# Designing a minibinder for a clostridial nucleotidyltransferase domain protein

This site poses a problem of mixed chemistry: greasy phenylalanine and methionine side chains lie beside acidic groups and exposed backbone. A binder has to cover the nonpolar surface without leaving polar atoms cut off from both water and a partner. The target is a nucleotidyltransferase domain protein from Clostridia, and the binder is a helical miniprotein of 80 residues. All structures and binding effects here are computed, not measured.

Target sequence: MNSIHDILLGFSQDVKRILGDKLTKIILYGSYARGEERVNSDIDIMILTTLTEAEIEKVETTVFDLAFDYEMRYFVEISVIIKNEEHFNYWLGALPFYDNVKKEGILING

Starting binder: NELLSLDEVIEIIDEILEEYKEKARKAKPKDRSKVARDFFREVRRLRVAYQIDQELAQAIAIAKYAMLMDFIDELAKAEQ

Predicted complex (target, then binder):
Amino acid sequence: MNSIHDILLGFSQDVKRILGDKLTKIILYGSYARGEERVNSDIDIMILTTLTEAEIEKVETTVFDLAFDYEMRYFVEISVIIKNEEHFNYWLGALPFYDNVKKEGILING
Amino acid sequence: NELLSLDEVIEIIDEILEEYKEKARKAKPKDRSKVARDFFREVRRLRVAYQIDQELAQAIAIAKYAMLMDFIDELAKAEQ
């Protein structure tokens, strides 16, 4: 069974292998989180990490390549954003996008 | 409306492939993998690609993506 939940669990486990203890949260947001997804909707994922912005830039390609492997394997589209968690928390209340992710997001890993 | 034949769907995808080969040629070498990913996503999003079985559409998208990656590899060899 290749449900969206099973796909995202596998993706999450692979992200954990890449980021290790630096991974703090993986959050599903957007239409899938709201139950409003259509057949061709993006799966919107935010990855929160303790890595600095410079360190994020160094690992982004690996994470994006991983997401694309899932896109090809399961014929889905996965949009990934990686952010430092302290940065995300600092801008809550000031950036509507972060507020929406916090409000509607579903934690995939803990 | 009439359904497109498999050959007609492949012809449309091949036209898109030629557009993306040109995009890859114009792109900086470091950006070409993104060009190829965008191609795959556009094929997936095609309304006509969903007129056929999803597993078949996926196989075609993967095969054409592989052809684009081969083209990109040939560009890199030529630009050495």

Each variant carries one substitution in the binder and is compared with the parent sequence, the best design up to that point.

## Helix 2 and the surface it faces

What does V48L do at a helix 2 position where valine has no regular contact with the target?

Result: The substitution is predicted to be harmless, but brings no gain and is not kept. Leu48 reaches target loop residues Val39 and Asn40, a contact that apparently adds little.

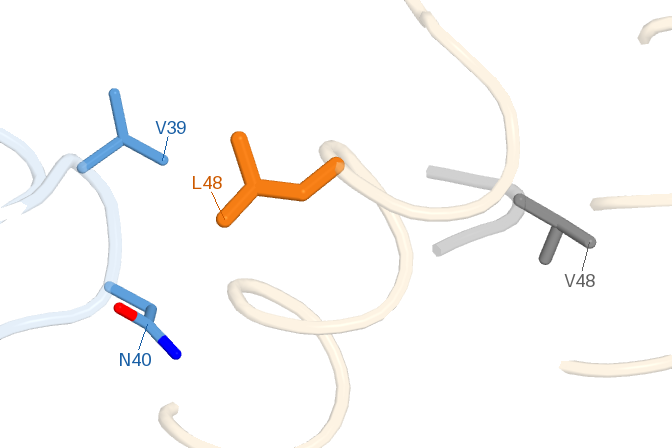
V48L near target Val39 and Asn40, with the old binder overlaid on the new pose; old side chains are gray, new ones orange and target residues blue. The close-ups each come from a single predicted structure, whose polar contacts are dashed; only those that persist from model to model count as bonds in the text.

Binder Phe40 rests against target Phe68, Met72 and Phe75. How does F40N fare?

Result: Predicted affinity decreases sharply. No reliable binding arrangement emerges, probably because a small polar amide cannot replace an aromatic ring in this hydrophobic cluster.

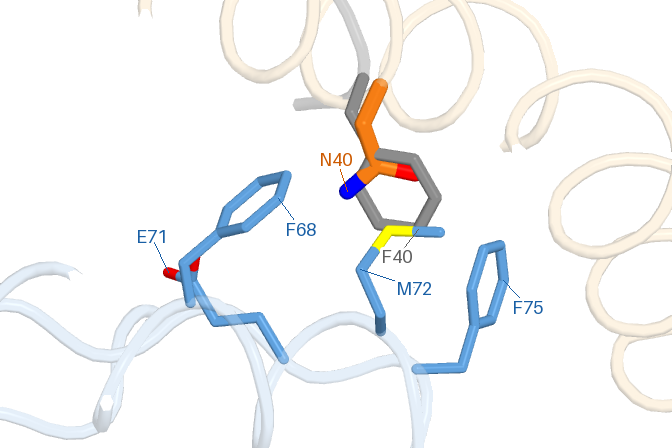
F40N with target Phe68, Glu71, Met72 and Phe75.

Binder Arg37 forms a salt bridge with target Asp65 and lies against Phe68. What follows from R37N?

Result: The variant ranks lower. Asn37 still meets Phe68 but loses the salt bridge. Binder Arg44 trades its hydrogen bond to the target Phe75 backbone for a salt bridge with Glu77, and binder Arg41 stops packing against Glu77, so the cost may be spread over several positions.

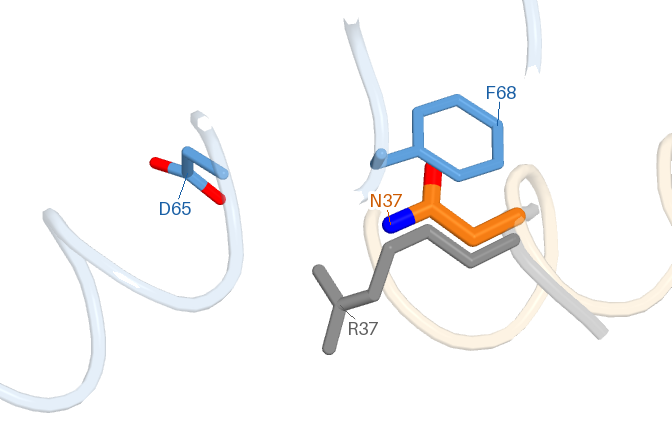
R37N beside target Asp65 and Phe68.

Binder Tyr50 has no consistent target contact. What happens when Y50F removes its hydroxyl?

Result: The substitution is predicted to be very harmful. The binder's placement becomes uncertain, which the contacts do not explain.

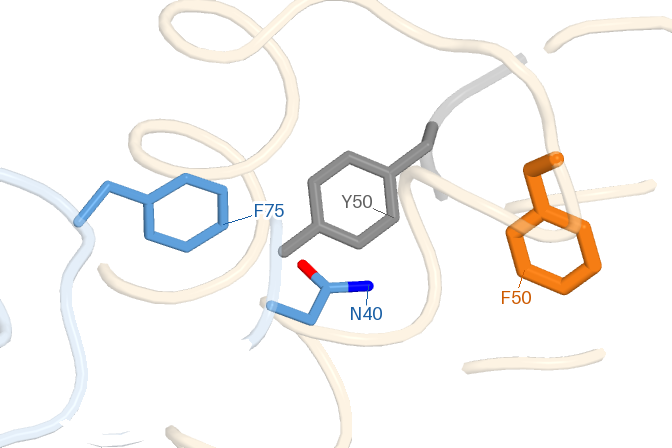
Y50F overlaid on the earlier design's pose, near target Asn40 and Phe75.

And what about Y50T, which replaces the same noncontacting tyrosine with threonine?

Result: The ranking is about the same, and Tyr50 stays. Thr50 also makes no lasting contact. Threonine and tyrosine share a hydroxyl that phenylalanine lacks, so polarity may matter more here than the ring.

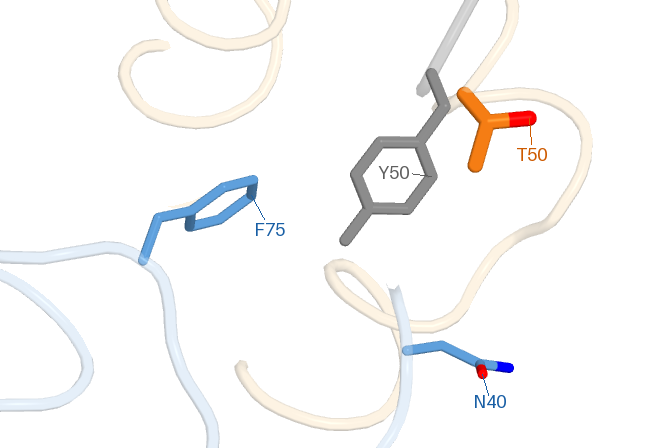
Y50T near target Asn40 and Phe75.

Binder Arg45 pairs its charge with target Glu77, on a strand. What does R45T do?

Result: The modelled interaction gets weaker. Thr45 loses touch with the target, and a new salt bridge from binder Arg44 to Glu77 seems not to compensate.

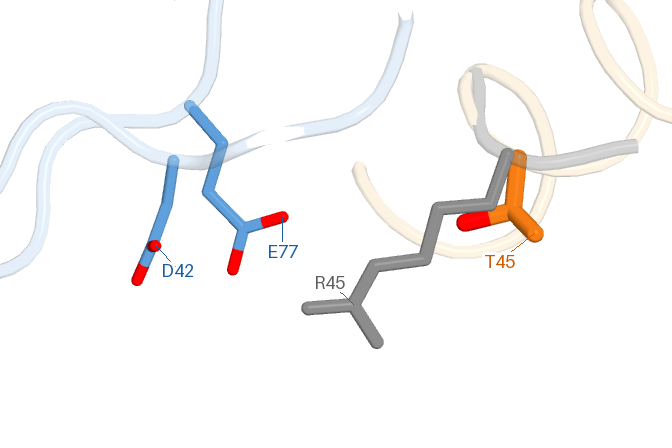
R45T with target Asp42 and Glu77.

Binder Arg41 forms salt bridges with target Glu71 and Glu77, leans on Glu77 and hydrogen-bonds to the Ile78 backbone. How does R41K compare?

Result: It is predicted to destabilize the complex. Lys41 keeps the charge but only grazes the two glutamates, suggesting that arginine's reach and its broad array of hydrogen-bond donors matter.

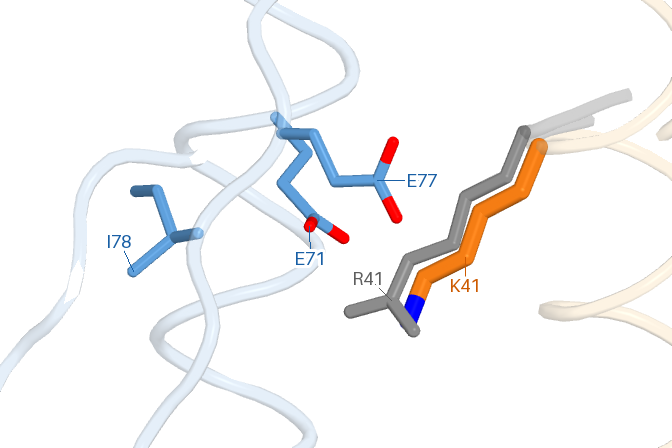
R41K with target Glu71, Glu77 and Ile78.

What if R45I puts a branched hydrocarbon in place of the arginine paired with target Glu77?

Result: Predicted affinity decreases, and the binder cannot be placed with confidence. A likely reason is that isoleucine offers the carboxylate neither charge nor hydrogen bonds.

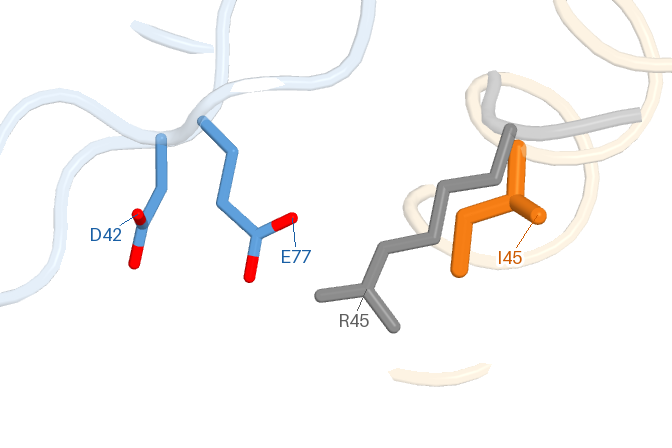
R45I with target Asp42 and Glu77.

How does R37F fare, putting a ring where arginine pairs with target Asp65 and touches Phe68?

Result: This variant ranks lower. Phe37 lies against both residues, but that packing apparently does not repay the loss of a polar partner for Asp65.

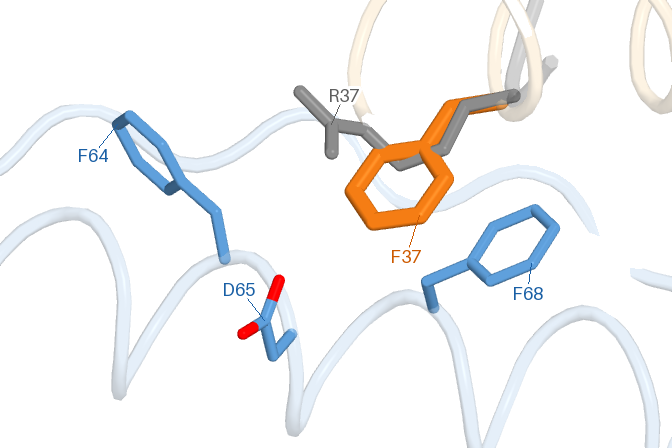
R37F with target Phe64, Asp65 and Phe68.

## Helix 3 and its neighbors on helix 2

Binder Gln58, on helix 3, hydrogen-bonds to the backbone of target Met72 and Arg73 and rests on Phe75. What is the effect of Q58L?

Result: The modelled interaction gets much weaker, with no dependable bound structure. Leucine is similar in size but its side chain cannot hydrogen-bond, which points to the amide as the important feature.

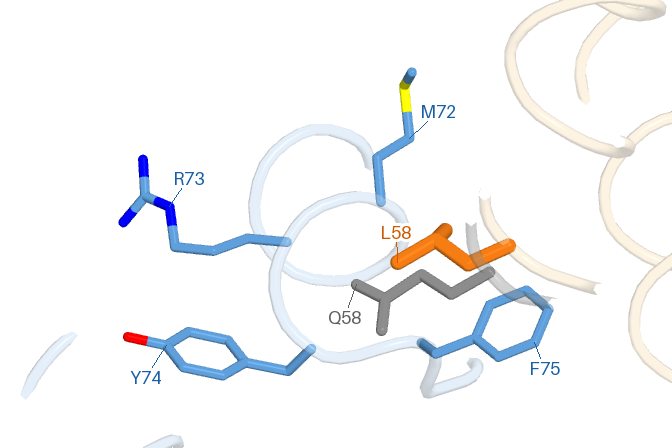
Q58L with target Met72, Arg73, Tyr74 and Phe75.

Binder Tyr65 covers target Phe68 and Met72. What does Y65A change?

Result: The substitution is predicted to be harmful. Ala65 no longer reaches the target. Binder Ser33 gains a hydrogen bond to target Asp65, binder Ala36 meets target Phe68, and binder Arg37 bonds to the target Phe64 backbone, yet these seem not to replace the aromatic cover.

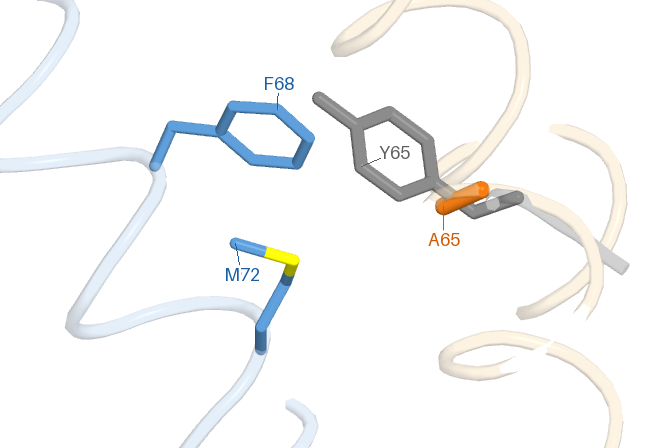
Y65A with target Phe68 and Met72.

What happens when R45L exchanges the arginine bridging to target Glu77 for leucine?

Result: It is predicted to destabilize the complex. The bound geometry is uncertain, as with isoleucine, consistent with a poor match between hydrocarbon and acid.

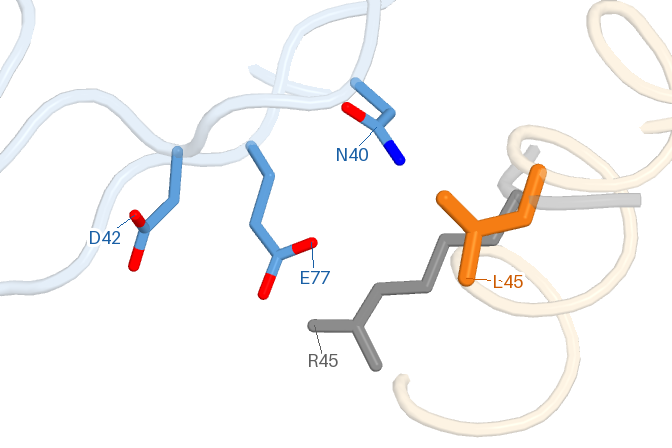
R45L with target Asn40, Asp42 and Glu77.

Binder Arg47 has no regular partner on the target. How does R47Q fare?

Result: The variant ranks higher and becomes the parent sequence. Gln47 has no regular partner either, and binder Ala61 loses its contact with target Phe75, so the contacts do not explain the gain.

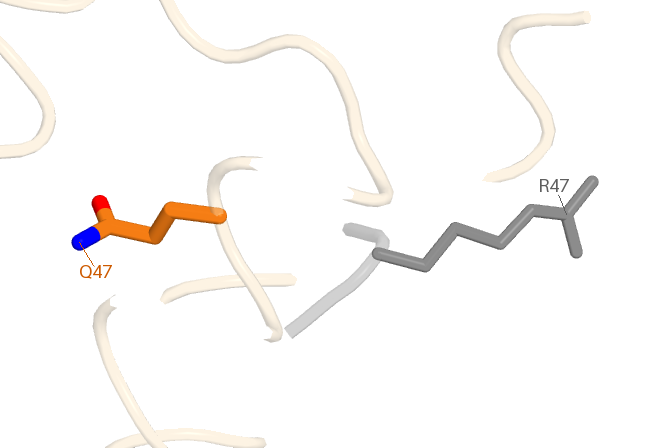
R47Q with the old binder overlaid on the new pose and no target residue close enough to draw.

With Gln47 carried forward, binder Arg45 still pairs with target Glu77. What does R45Q do?

Result: Predicted affinity decreases. Gln45 hydrogen-bonds to target Glu77 and the Asn40 backbone, but it is neutral. All four uncharged replacements fall behind arginine, suggesting that the salt bridge itself counts.

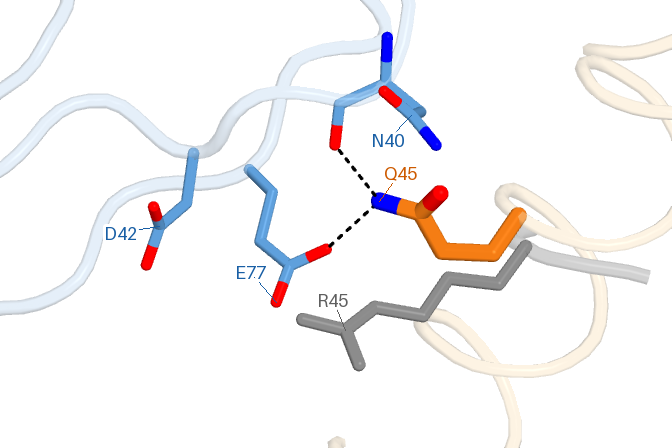
R45Q with target Asn40, Asp42 and Glu77.

Binder Ala57 sits against target Phe75. What comes of enlarging it with A57V?

Result: The modelled interaction gets weaker. Val57 only brushes Phe75, which binder Gln47 now touches. Binder Arg41 gains a salt bridge to target Glu77, and binder Arg44 a hydrogen bond to the target Val39 backbone. The extra bulk may shift a close fit around the ring.

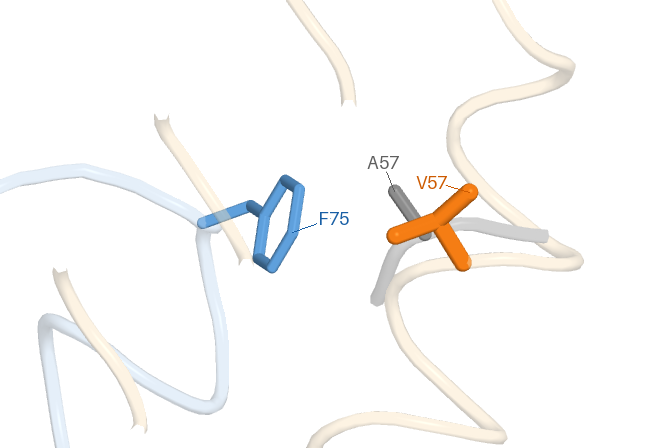
A57V beside target Phe75.

## Helix 2 at the edges of the interface

Binder Arg37 still bridges to target Asp65 and touches Phe68. What is the effect of R37H?

Result: Predicted affinity increases, and His37 joins Gln47 in the parent sequence. Histidine lies against both target residues without a salt bridge. Binder Ile62 picks up contact with target Met72, while binder Arg41 loses its bond to the target Ile78 backbone. A polar ring may suit the spot between an acid and an aromatic group better than asparagine or phenylalanine does, although those variants lack Gln47.

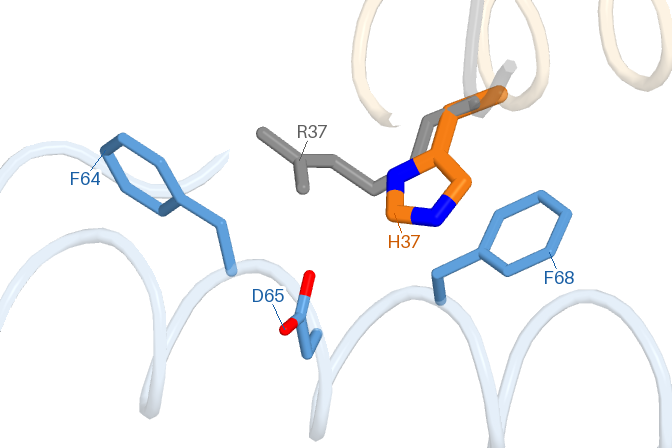
R37H with target Phe64, Asp65 and Phe68.

Binder Val48 now touches target Val39. How does V48L fare in this setting?

Result: Predicted affinity is essentially unchanged, and valine stays. Leu48 only skims target Val39 and Phe75, while binder Arg44 gains a hydrogen bond to the Val39 backbone. This edge seems to accept either side chain.

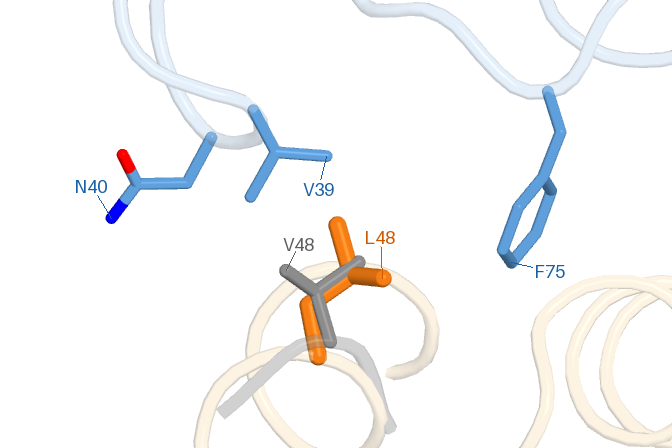
V48L with target Val39, Asn40 and Phe75.

Binder His37 lies against target Asp65 and Phe68. What follows from H37F?

Result: The variant ranks far lower and has no trustworthy placement. As with R37F, a wholly nonpolar ring is probably a poor neighbor for Asp65.

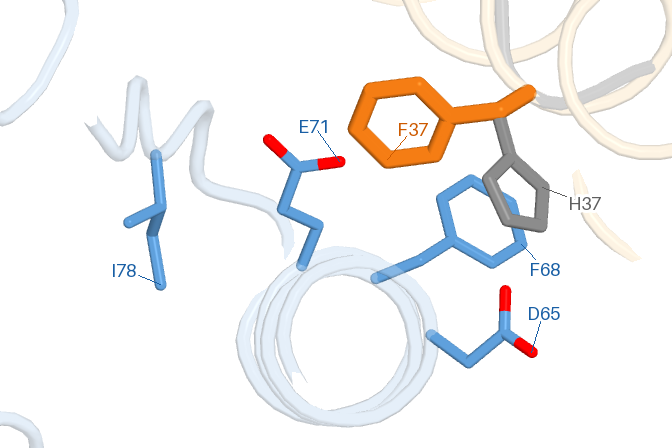
H37F overlaid on the earlier design's pose, with target Asp65, Phe68, Glu71 and Ile78.

Binder Ala36 makes no lasting target contact. What does A36G do?

Result: The substitution is predicted to be harmless, but is not carried forward. Gly36 also stays clear of the target, so the methyl group seems to add little.

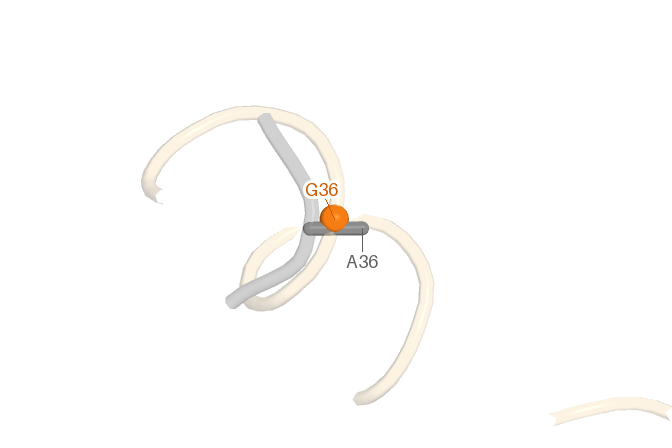
A36G, with no target residue close enough to draw.

## The whole interface

The best design carries R47Q and R37H. It ranks far higher than the starting binder, and its interface is predicted with confidence.

Final binder: NELLSLDEVIEIIDEILEEYKEKARKAKPKDRSKVAHDFFREVRRLQVAYQIDQELAQAIAIAKYAMLMDFIDELAKAEQ

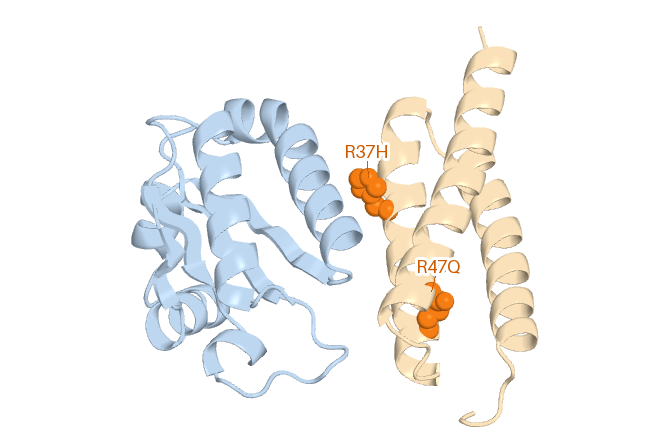
The final complex, with the target pale blue, the binder pale orange and the side chains changed by R37H and R47Q as orange spheres.

What does this target want from a binder? The predictions favor aromatic cover for its hydrophobic patch of Phe68, Met72 and Phe75, supplied by binder Phe40 and Tyr65. Around target Phe75 they favor a small side chain at binder position 57 and a glutamine at 58 that bonds to the nearby backbone. Binder Arg44, Gln54 and Ile62 also touch this patch, though no variant tests them.

For the target's acids, Glu71 and Glu77, the predictions favor arginine at binder positions 41 and 45. Beside target Asp65 they prefer histidine at position 37, at least with glutamine at 47. Binder positions 36 and 48 tolerate the modest changes tried.

The computed results argue against shrinking the binder's aromatics at 40 and 65, and against lysine at 41, neutral residues at 45, valine at 57, leucine at 58 and phenylalanine at 37 or 50.